Changes to a minibinder against a phage LT_GEWL domain protein

Our target was an LT_GEWL domain containing protein from an uncultured Caudovirales phage, possibly just one domain of it. The site was a mostly helical surface, with hydrophobic side chains flanked by charged ones.

The target sequence was: MLSNRYNWFKRVGSVWPIDKGSSMNRYWTPGEPPLKLRGSIKTPKIINKILVLIIFIITNLGHPYAYAVSTYSQDRWKLYLHTKVISDKQYVCISRLWYLESRWNNKADNRKSTAYGIAQVLDTKTNDPFKQIDAGLRYIKHRYKGDGCKALEHHYNRGWY

The starting minibinder, 87 residues long, was: DDDDDDEEDEKIEKLIEKAKRKARKAYDNGDDDDEVMDEIEKAYKKAAKAALKRLKKSKVPVIKRILKRASEEELIEQIVDMLARDV

Predicted structure:
């Protein structure tokens, strides 16, 4: 359900199911009607299934927390970091490091390199702040064995991490 | 740097890793049986509840501000989604 639930939400949000097959791209098929209701259109009872689906979507999307999630702020990105780094000490170190790097701007562009986004990882190609945080944590894991306070110290000493 | 905080943090991290292992195993095996999915969701909710209790003790001001802006139920669901993001 977790992977199917995640794909379900993505399909609703994008309205484009992935292609048929074993990959995640198989939920949308070009040879079928482009509508996400392909299977639901073929019988009179399909209307009831469409109504149940719409109610489920409204119930899940109309919740107050869904409304709060759709209005992103740096606070939500910082919460995400803290769920990935449970220690307050590590969180504070990494949060401060990325403030120095980007001021937590997911669109921060370094004019002298390919460093981009919150964590200023080289060759970052996405504006998605959560993917940027994940990449920054992978970098810290690789270079500093996951110790963000060591990364911050290096930045204090050398101006980069 | 309280020793109790370190032990609690390690326990929470173990709960998170347990949930991720269950999800990764099911994903790798293509196992989407309802009972398996319910066990995975339960494991993530357990980890998220523990993480939220820890976050309520945090002295970090931005975390305290976030916790005031949403209900406990909203935060648990958000944290579950956050923890499950990289499976």
């Amino acid at each position: 359900m977790l992977s199917n639930r995640y794909n379900w939400f993505k399909r609703v949000g994008s309205v484009w199911p992935i292609d048929k097959g074993s990959s995640m791209n198989r939920y949308w098929t070009p040879g079928e009607p482009p509508l996400k209701l392909r299977g639901s259109i073929k019988t009179p009872k399909i209307i009831n299934k469409i109504l149940v689906l719409i109610i489920f979507i409204i119930t899940n999307l109309g919740h107050p927390y869904a409304y709060a999630v759709s209005t992103y702020s740096q606070d939500r990105w910082k919460l995400y970091l803290h769920t990935k780094v449970i220690s307050d000490k590590q969180y504070v170190c990494i949060s401060r490091l990325w403030y120095l790097e980007s001021r937590w701007n997911n669109k921060a562009d370094n004019r002298k390199s390919t460093a981009y986004g919150i964590a200023q990882v080289l060759d970052t190609k996405t504006n998605d702040p959560f993917k940027q945080i994940d990449a920054g944590l992978r970098y810290i894991k690789h270079r500093y064995k996951g110790d963000g306070c060591k990364a911050l110290e290096h930045h204090y000493n050398r101006g980069w991490y | 740097d309280d020793d109790d905080d370190d032990e609690e943090d390690e326990k929470i991290e173990k709960l998170i890793e347990k949930a991720k292992r269950k999800a990764r195993k099911a994903y790798d095996n293509g196992d989407d049986d309802d009972e398996v999915m319910d066990e995975i969701e339960k494991a993530y909710k357990k980890a998220a509840k523990a993480a939220l209790k820890r976050l309520k003790k945090s002295k970090v001001p931005v975390i305290k501000r976030i916790l005031k802006r949403a209900s406990e139920e909203e935060l648990i669901e958000q944290i579950v989604d956050m923890l499950a993001r990289d499976v």

At the outset, binder Leu55, Ile63, Ile66, Ile79, Met82 and Leu83 covered the target helix around Leu79, His82 and Thr83, while the binder's first helix lay against target Ile86. Binder Arg65 and Arg69 paired with target Asp75. All structures and binding outcomes here came from computation, and none was measured at the bench. Each candidate was compared with the parent, meaning the best design up to that point.

With p.Met37Leu in place, the binder matched the parent in predicted binding. Neither hydrophobic side chain, in the binder's second helix, made lasting contact with the target. The change was set aside.

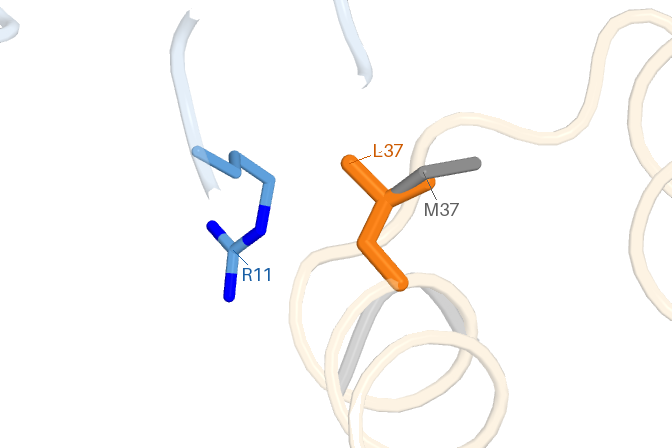
The p.Met37Leu change near target Arg11, with the parent overlaid on the new pose, the old side chain gray, the new one orange and target residues blue. The close-ups each come from a single predicted structure, whose polar contacts are dashed; the text goes by what most predictions agree on, which may be fewer bonds.

For p.Ile79Leu, the computed result was a loss of binding. In the fourth helix, binder Ile79 had rested on target Thr83, whereas leucine met target Leu79, and the binder shifted. The branching of isoleucine may have fitted better, and it stayed.

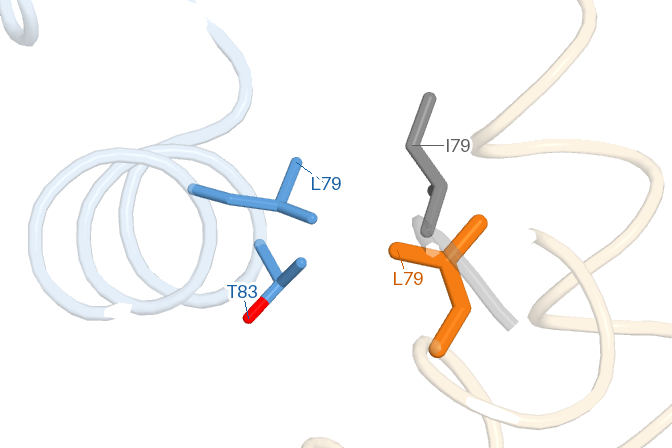
The p.Ile79Leu change with target Leu79 and Thr83.

The predicted effect of p.Leu83Phe was weaker binding. This fourth-helix position still touched target Thr83, but binder Glu13 and Ile16 left target Ile86, and binder Met82 left target Arg76. The larger ring probably nudged the binder out of place, and leucine was retained.

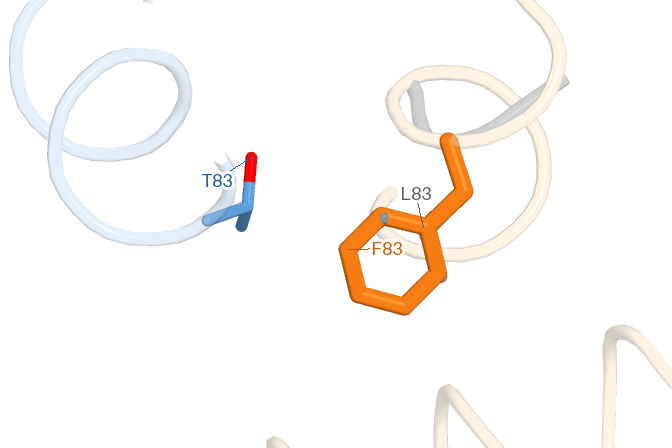
The p.Leu83Phe change beside target Thr83, with the parent overlaid.

The p.Ile12Tyr + p.Glu74Lys candidate was expected to keep the parent's affinity. In the first helix, Tyr12 preserved the contact with target Ile86 and added a hydrogen bond to the backbone of target Thr83. Binder position 74 stayed off the interface. Binder Arg54 and Leu55 replaced Glu13 and Ile16 against target Ile86, perhaps an even trade. Neither change was kept.

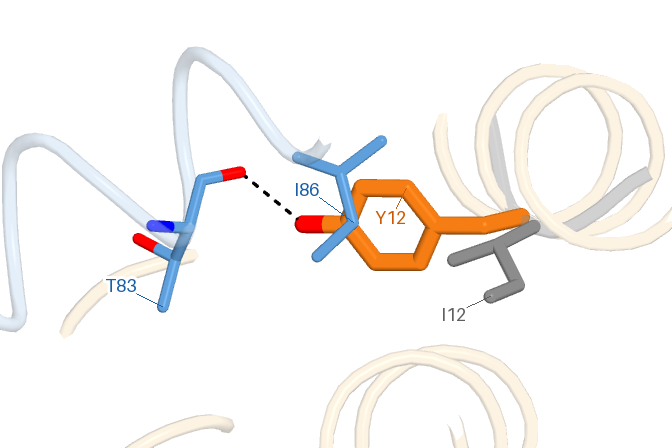
The p.Ile12Tyr change with target Thr83 and Ile86, with the parent overlaid.

Carrying p.Arg69Lys + p.Glu77Phe, the binder fell far below the parent in modelled binding. Lys69, in the third helix, kept the salt bridge to target Asp75, and Phe77 reached target Trp16 and Pro17, where glutamate had had no regular partner. But the binder moved, loosening its hold on target Ile86 and pulling its Val62 off target Asp75. The new contacts seemed to come at the expense of old ones, and both changes were dropped.

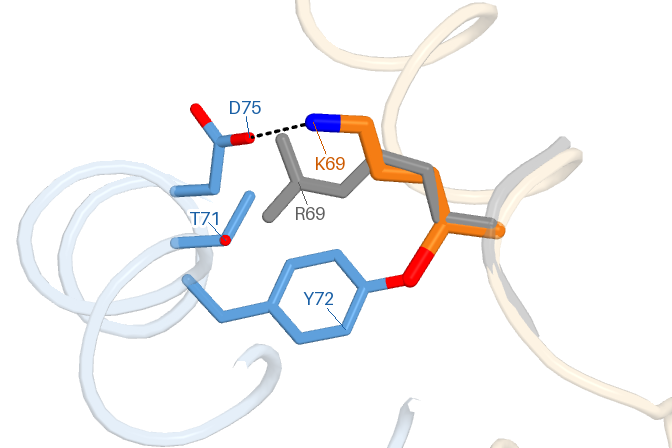
The p.Arg69Lys change near target Thr71, Tyr72 and Asp75, with the parent overlaid.

When p.Met37Ile + p.Ser58Lys was examined, the result was a large predicted loss of binding. Binder Met37 had been off the interface, while Ser58, in a loop, had hydrogen-bonded to target Asp88. The candidate could not be placed reliably, so there were no new contacts to read. Lysine may have been too long to replace serine, but neither change was isolated, and neither was kept.

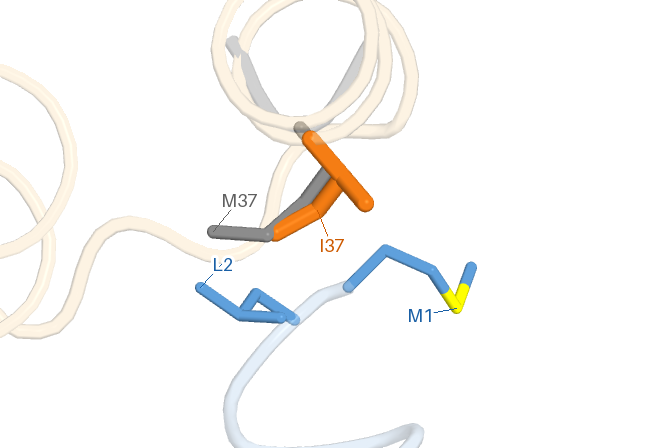
The p.Met37Ile change laid onto the parent's pose, near target Met1 and Leu2.

The expected effect of p.Leu55Gly + p.Arg85Met was to weaken binding. Glycine gave up leucine's contact with target His82 and may have loosened the binder's second helix. In the fourth helix, Met85 still lay against target Tyr80 and Phe130 but, being uncharged, lost the salt bridge to target Asp128. Either loss could have mattered, and the parent stood.

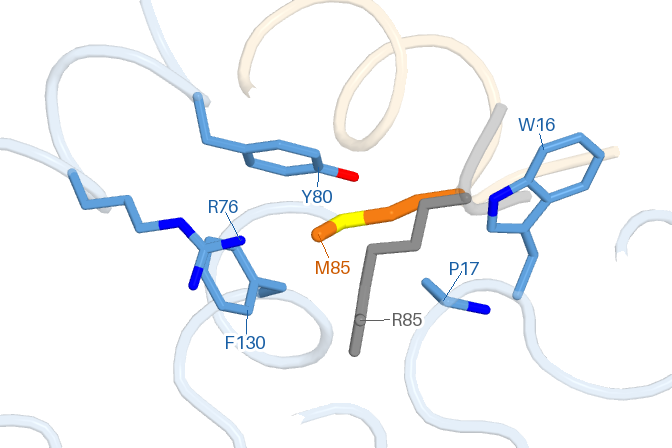
The p.Arg85Met change with target Arg76, Tyr80 and Phe130, with the parent overlaid.

The p.Met37Phe + p.Met82Val candidate was predicted to lose a great deal of affinity. Binder Met82 had stretched across target Arg76, Leu79 and Tyr80, a span that short, branched valine probably could not cover. No trustworthy pose emerged, however, and the ring at binder position 37 may also have contributed. The pair was discarded.

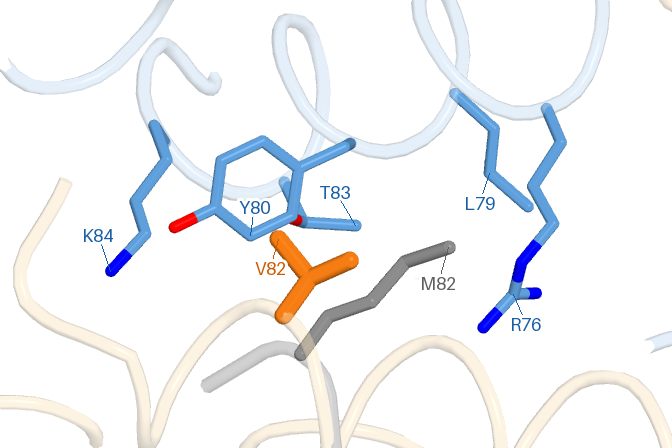
The p.Met82Val change laid onto the parent's pose, near target Arg76, Leu79 and Tyr80.

With p.Glu41Lys, the binder was predicted to outperform the parent. In the second helix, glutamate had only grazed target Arg5, and lysine only brushed target Trp8, so the benefit was probably indirect. As the pose adjusted, binder Asp33 met target Arg5, and binder Lys20 no longer sat near the like charge of target Lys84. This candidate became the parent.

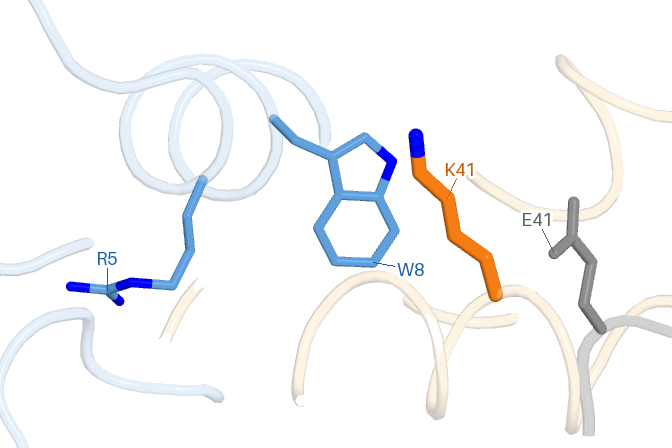
The p.Glu41Lys change with target Arg5 and Trp8.

For p.Glu74Lys alone, the computed result was a large loss of binding. Neither side chain engaged the target from this fourth-helix position, though a shift brought binder Asp86 near target Asp134, both negative. That hardly explained so large a drop, especially as the change had been tolerated alongside p.Ile12Tyr in the earlier parent. It was not kept.

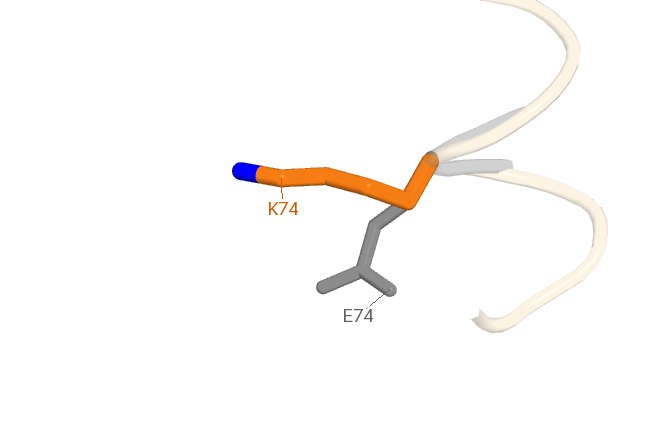
The p.Glu74Lys change with the parent overlaid and no target residue near enough to draw.

The modelled effect of p.Tyr27Leu was stronger binding. Tyrosine, in the first helix, had found no stable partner, whereas leucine settled against target Arg5 as binder Asp33 let go of it. Arginine has a hydrocarbon stem, which plausibly suited a compact hydrophobic neighbor. The change joined p.Glu41Lys in the parent.

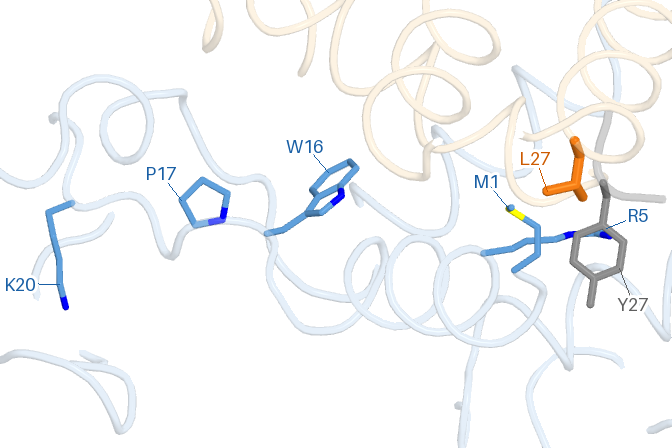
The p.Tyr27Leu change with target Met1, Arg5, Trp16, Pro17 and Lys20.

The p.Lys59Arg candidate was expected to retain the parent's affinity. This binder loop residue hydrogen-bonded to target Asp88 through its backbone in both versions, which probably made the side chain secondary. Lysine stayed.

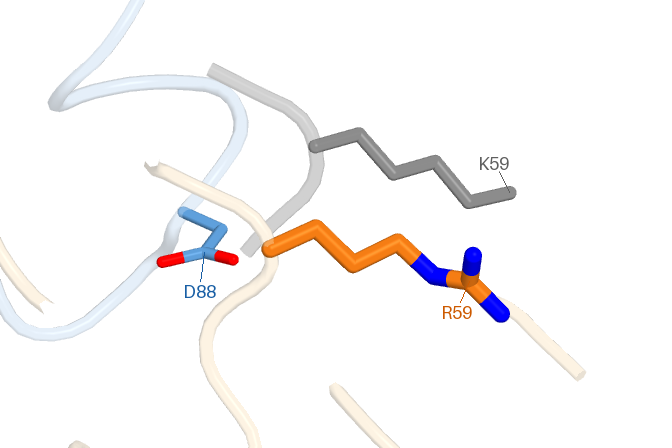
The p.Lys59Arg change beside target Asp88.

With p.Arg24Glu + p.Leu55Gly in place, the binder underperformed the parent in predicted binding. First-helix position 24 made no lasting contact either way. Gly55 again lost target His82, and binder Ile79 again left target Thr83, despite new contacts elsewhere. The repetition suggested that binder Leu55 mattered, though glycine was never tried alone. Both changes were dropped.

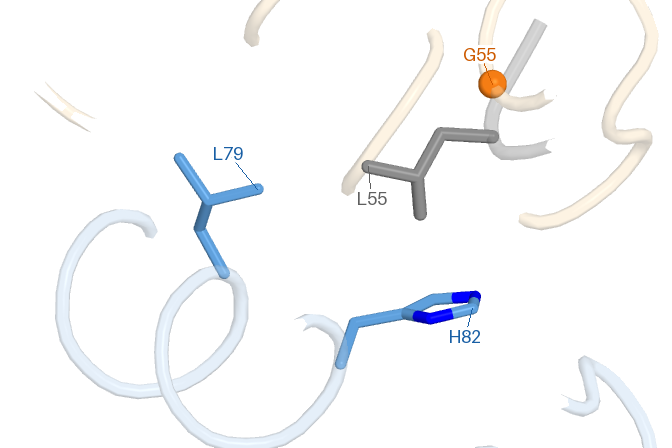
The p.Leu55Gly change with target Leu79 and His82.

For p.Ala70Ser + p.Asp81Glu, computed binding came out level with the parent. Binder loop position 70 stayed clear of the target, while fourth-helix position 81 lost a contact with target Val12 that was apparently dispensable. The parent was unchanged.

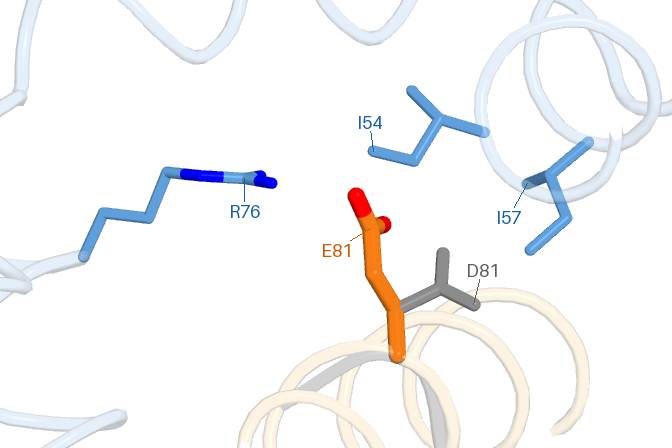
The p.Asp81Glu change near target Ile54, Ile57 and Arg76, with the parent overlaid.

The p.Ala70Leu change was predicted to make binding neither stronger nor weaker. Even this larger side chain found no steady purchase on the target from the binder's loop, and alanine remained.

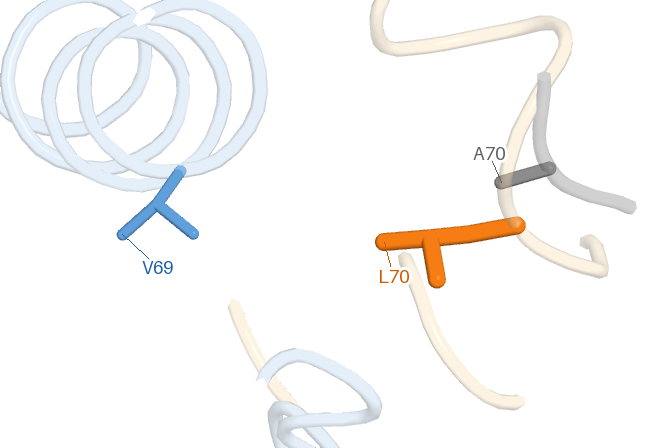
The p.Ala70Leu change near target Val69.

The p.Asp33Ser + p.Ala51Phe candidate was predicted to gain affinity. Binder loop position 33 was off the interface before and after. In the second helix, Ala51 had made no lasting contact, but Phe51 spread over target His82, Thr83 and Ile86. Binder Arg54 gained a hydrogen bond to the backbone of target Ile86 and a contact with target Asp88, while binder Val60 moved from target Tyr91 to Val92. Binder Lys59 and Ile79 released target Asp88 and Thr83, respectively. The ring plausibly filled unused space, but the changes were not separated, and both were carried forward.

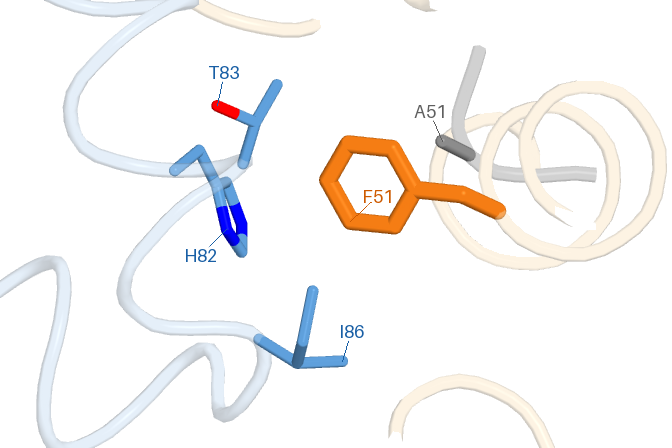
The p.Ala51Phe change with target His82, Thr83 and Ile86.

With p.Lys64Arg, the binder equalled the parent in modelled binding. Neither basic side chain engaged the target from the third helix, and binder Ile63 slipped off target Tyr91 at no evident cost. The change was not adopted.

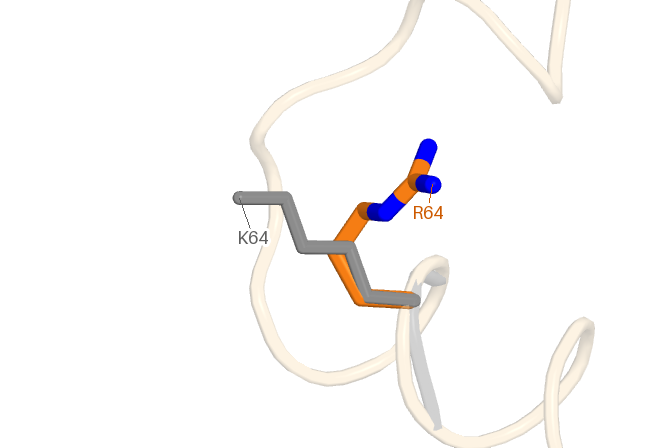
The p.Lys64Arg change with the parent overlaid and no target residue within drawing range.

The best design overall therefore carried p.Tyr27Leu + p.Asp33Ser + p.Glu41Lys + p.Ala51Phe. It was predicted to bind far better than the starting design, with a confidently modelled interface.

Its sequence was: DDDDDDEEDEKIEKLIEKAKRKARKALDNGDDSDEVMDEIKKAYKKAAKAFLKRLKKSKVPVIKRILKRASEEELIEQIVDMLARDV

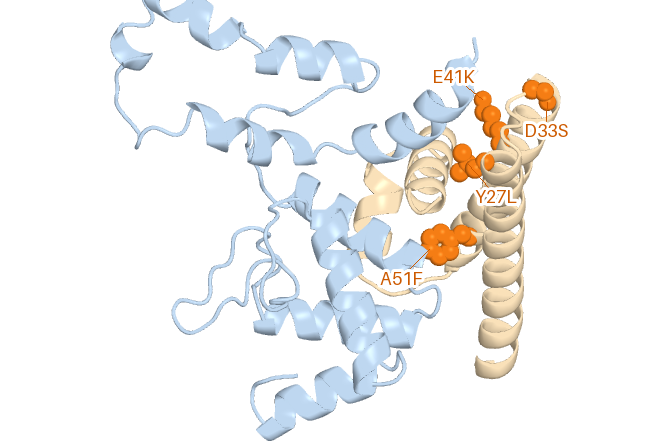
The whole final complex, with the target pale blue, the binder pale orange and the side chains that differ from the start as orange spheres.

So what did this target want from a binder? The predictions favored closely fitted hydrophobic cover from target Leu79 to Ile86, supplied by an aromatic ring at binder position 51, leucine at 55, a long methionine at 82, and isoleucines at 12, 16, 63 and 66. A second patch, target Arg5, Trp8 and Phe9, took binder Leu27, Met37 and Tyr44. Around these, the favored design met the target's acids with polar or basic partners: binder Arg54 and Ser58 at target Asp88, binder Arg65 and Arg69 at target Asp75, and binder Arg85 at target Asp128 and Asp134.

In the binder, the predictions also preferred lysine to glutamate at 41, but with that lysine present they strongly disfavored another at 74. They went against leucine at 79, phenylalanine at 83, and the paired changes that shortened 55 or 82, lengthened 58, or put a ring at 77. Conservative swaps away from the interface brought no predicted benefit.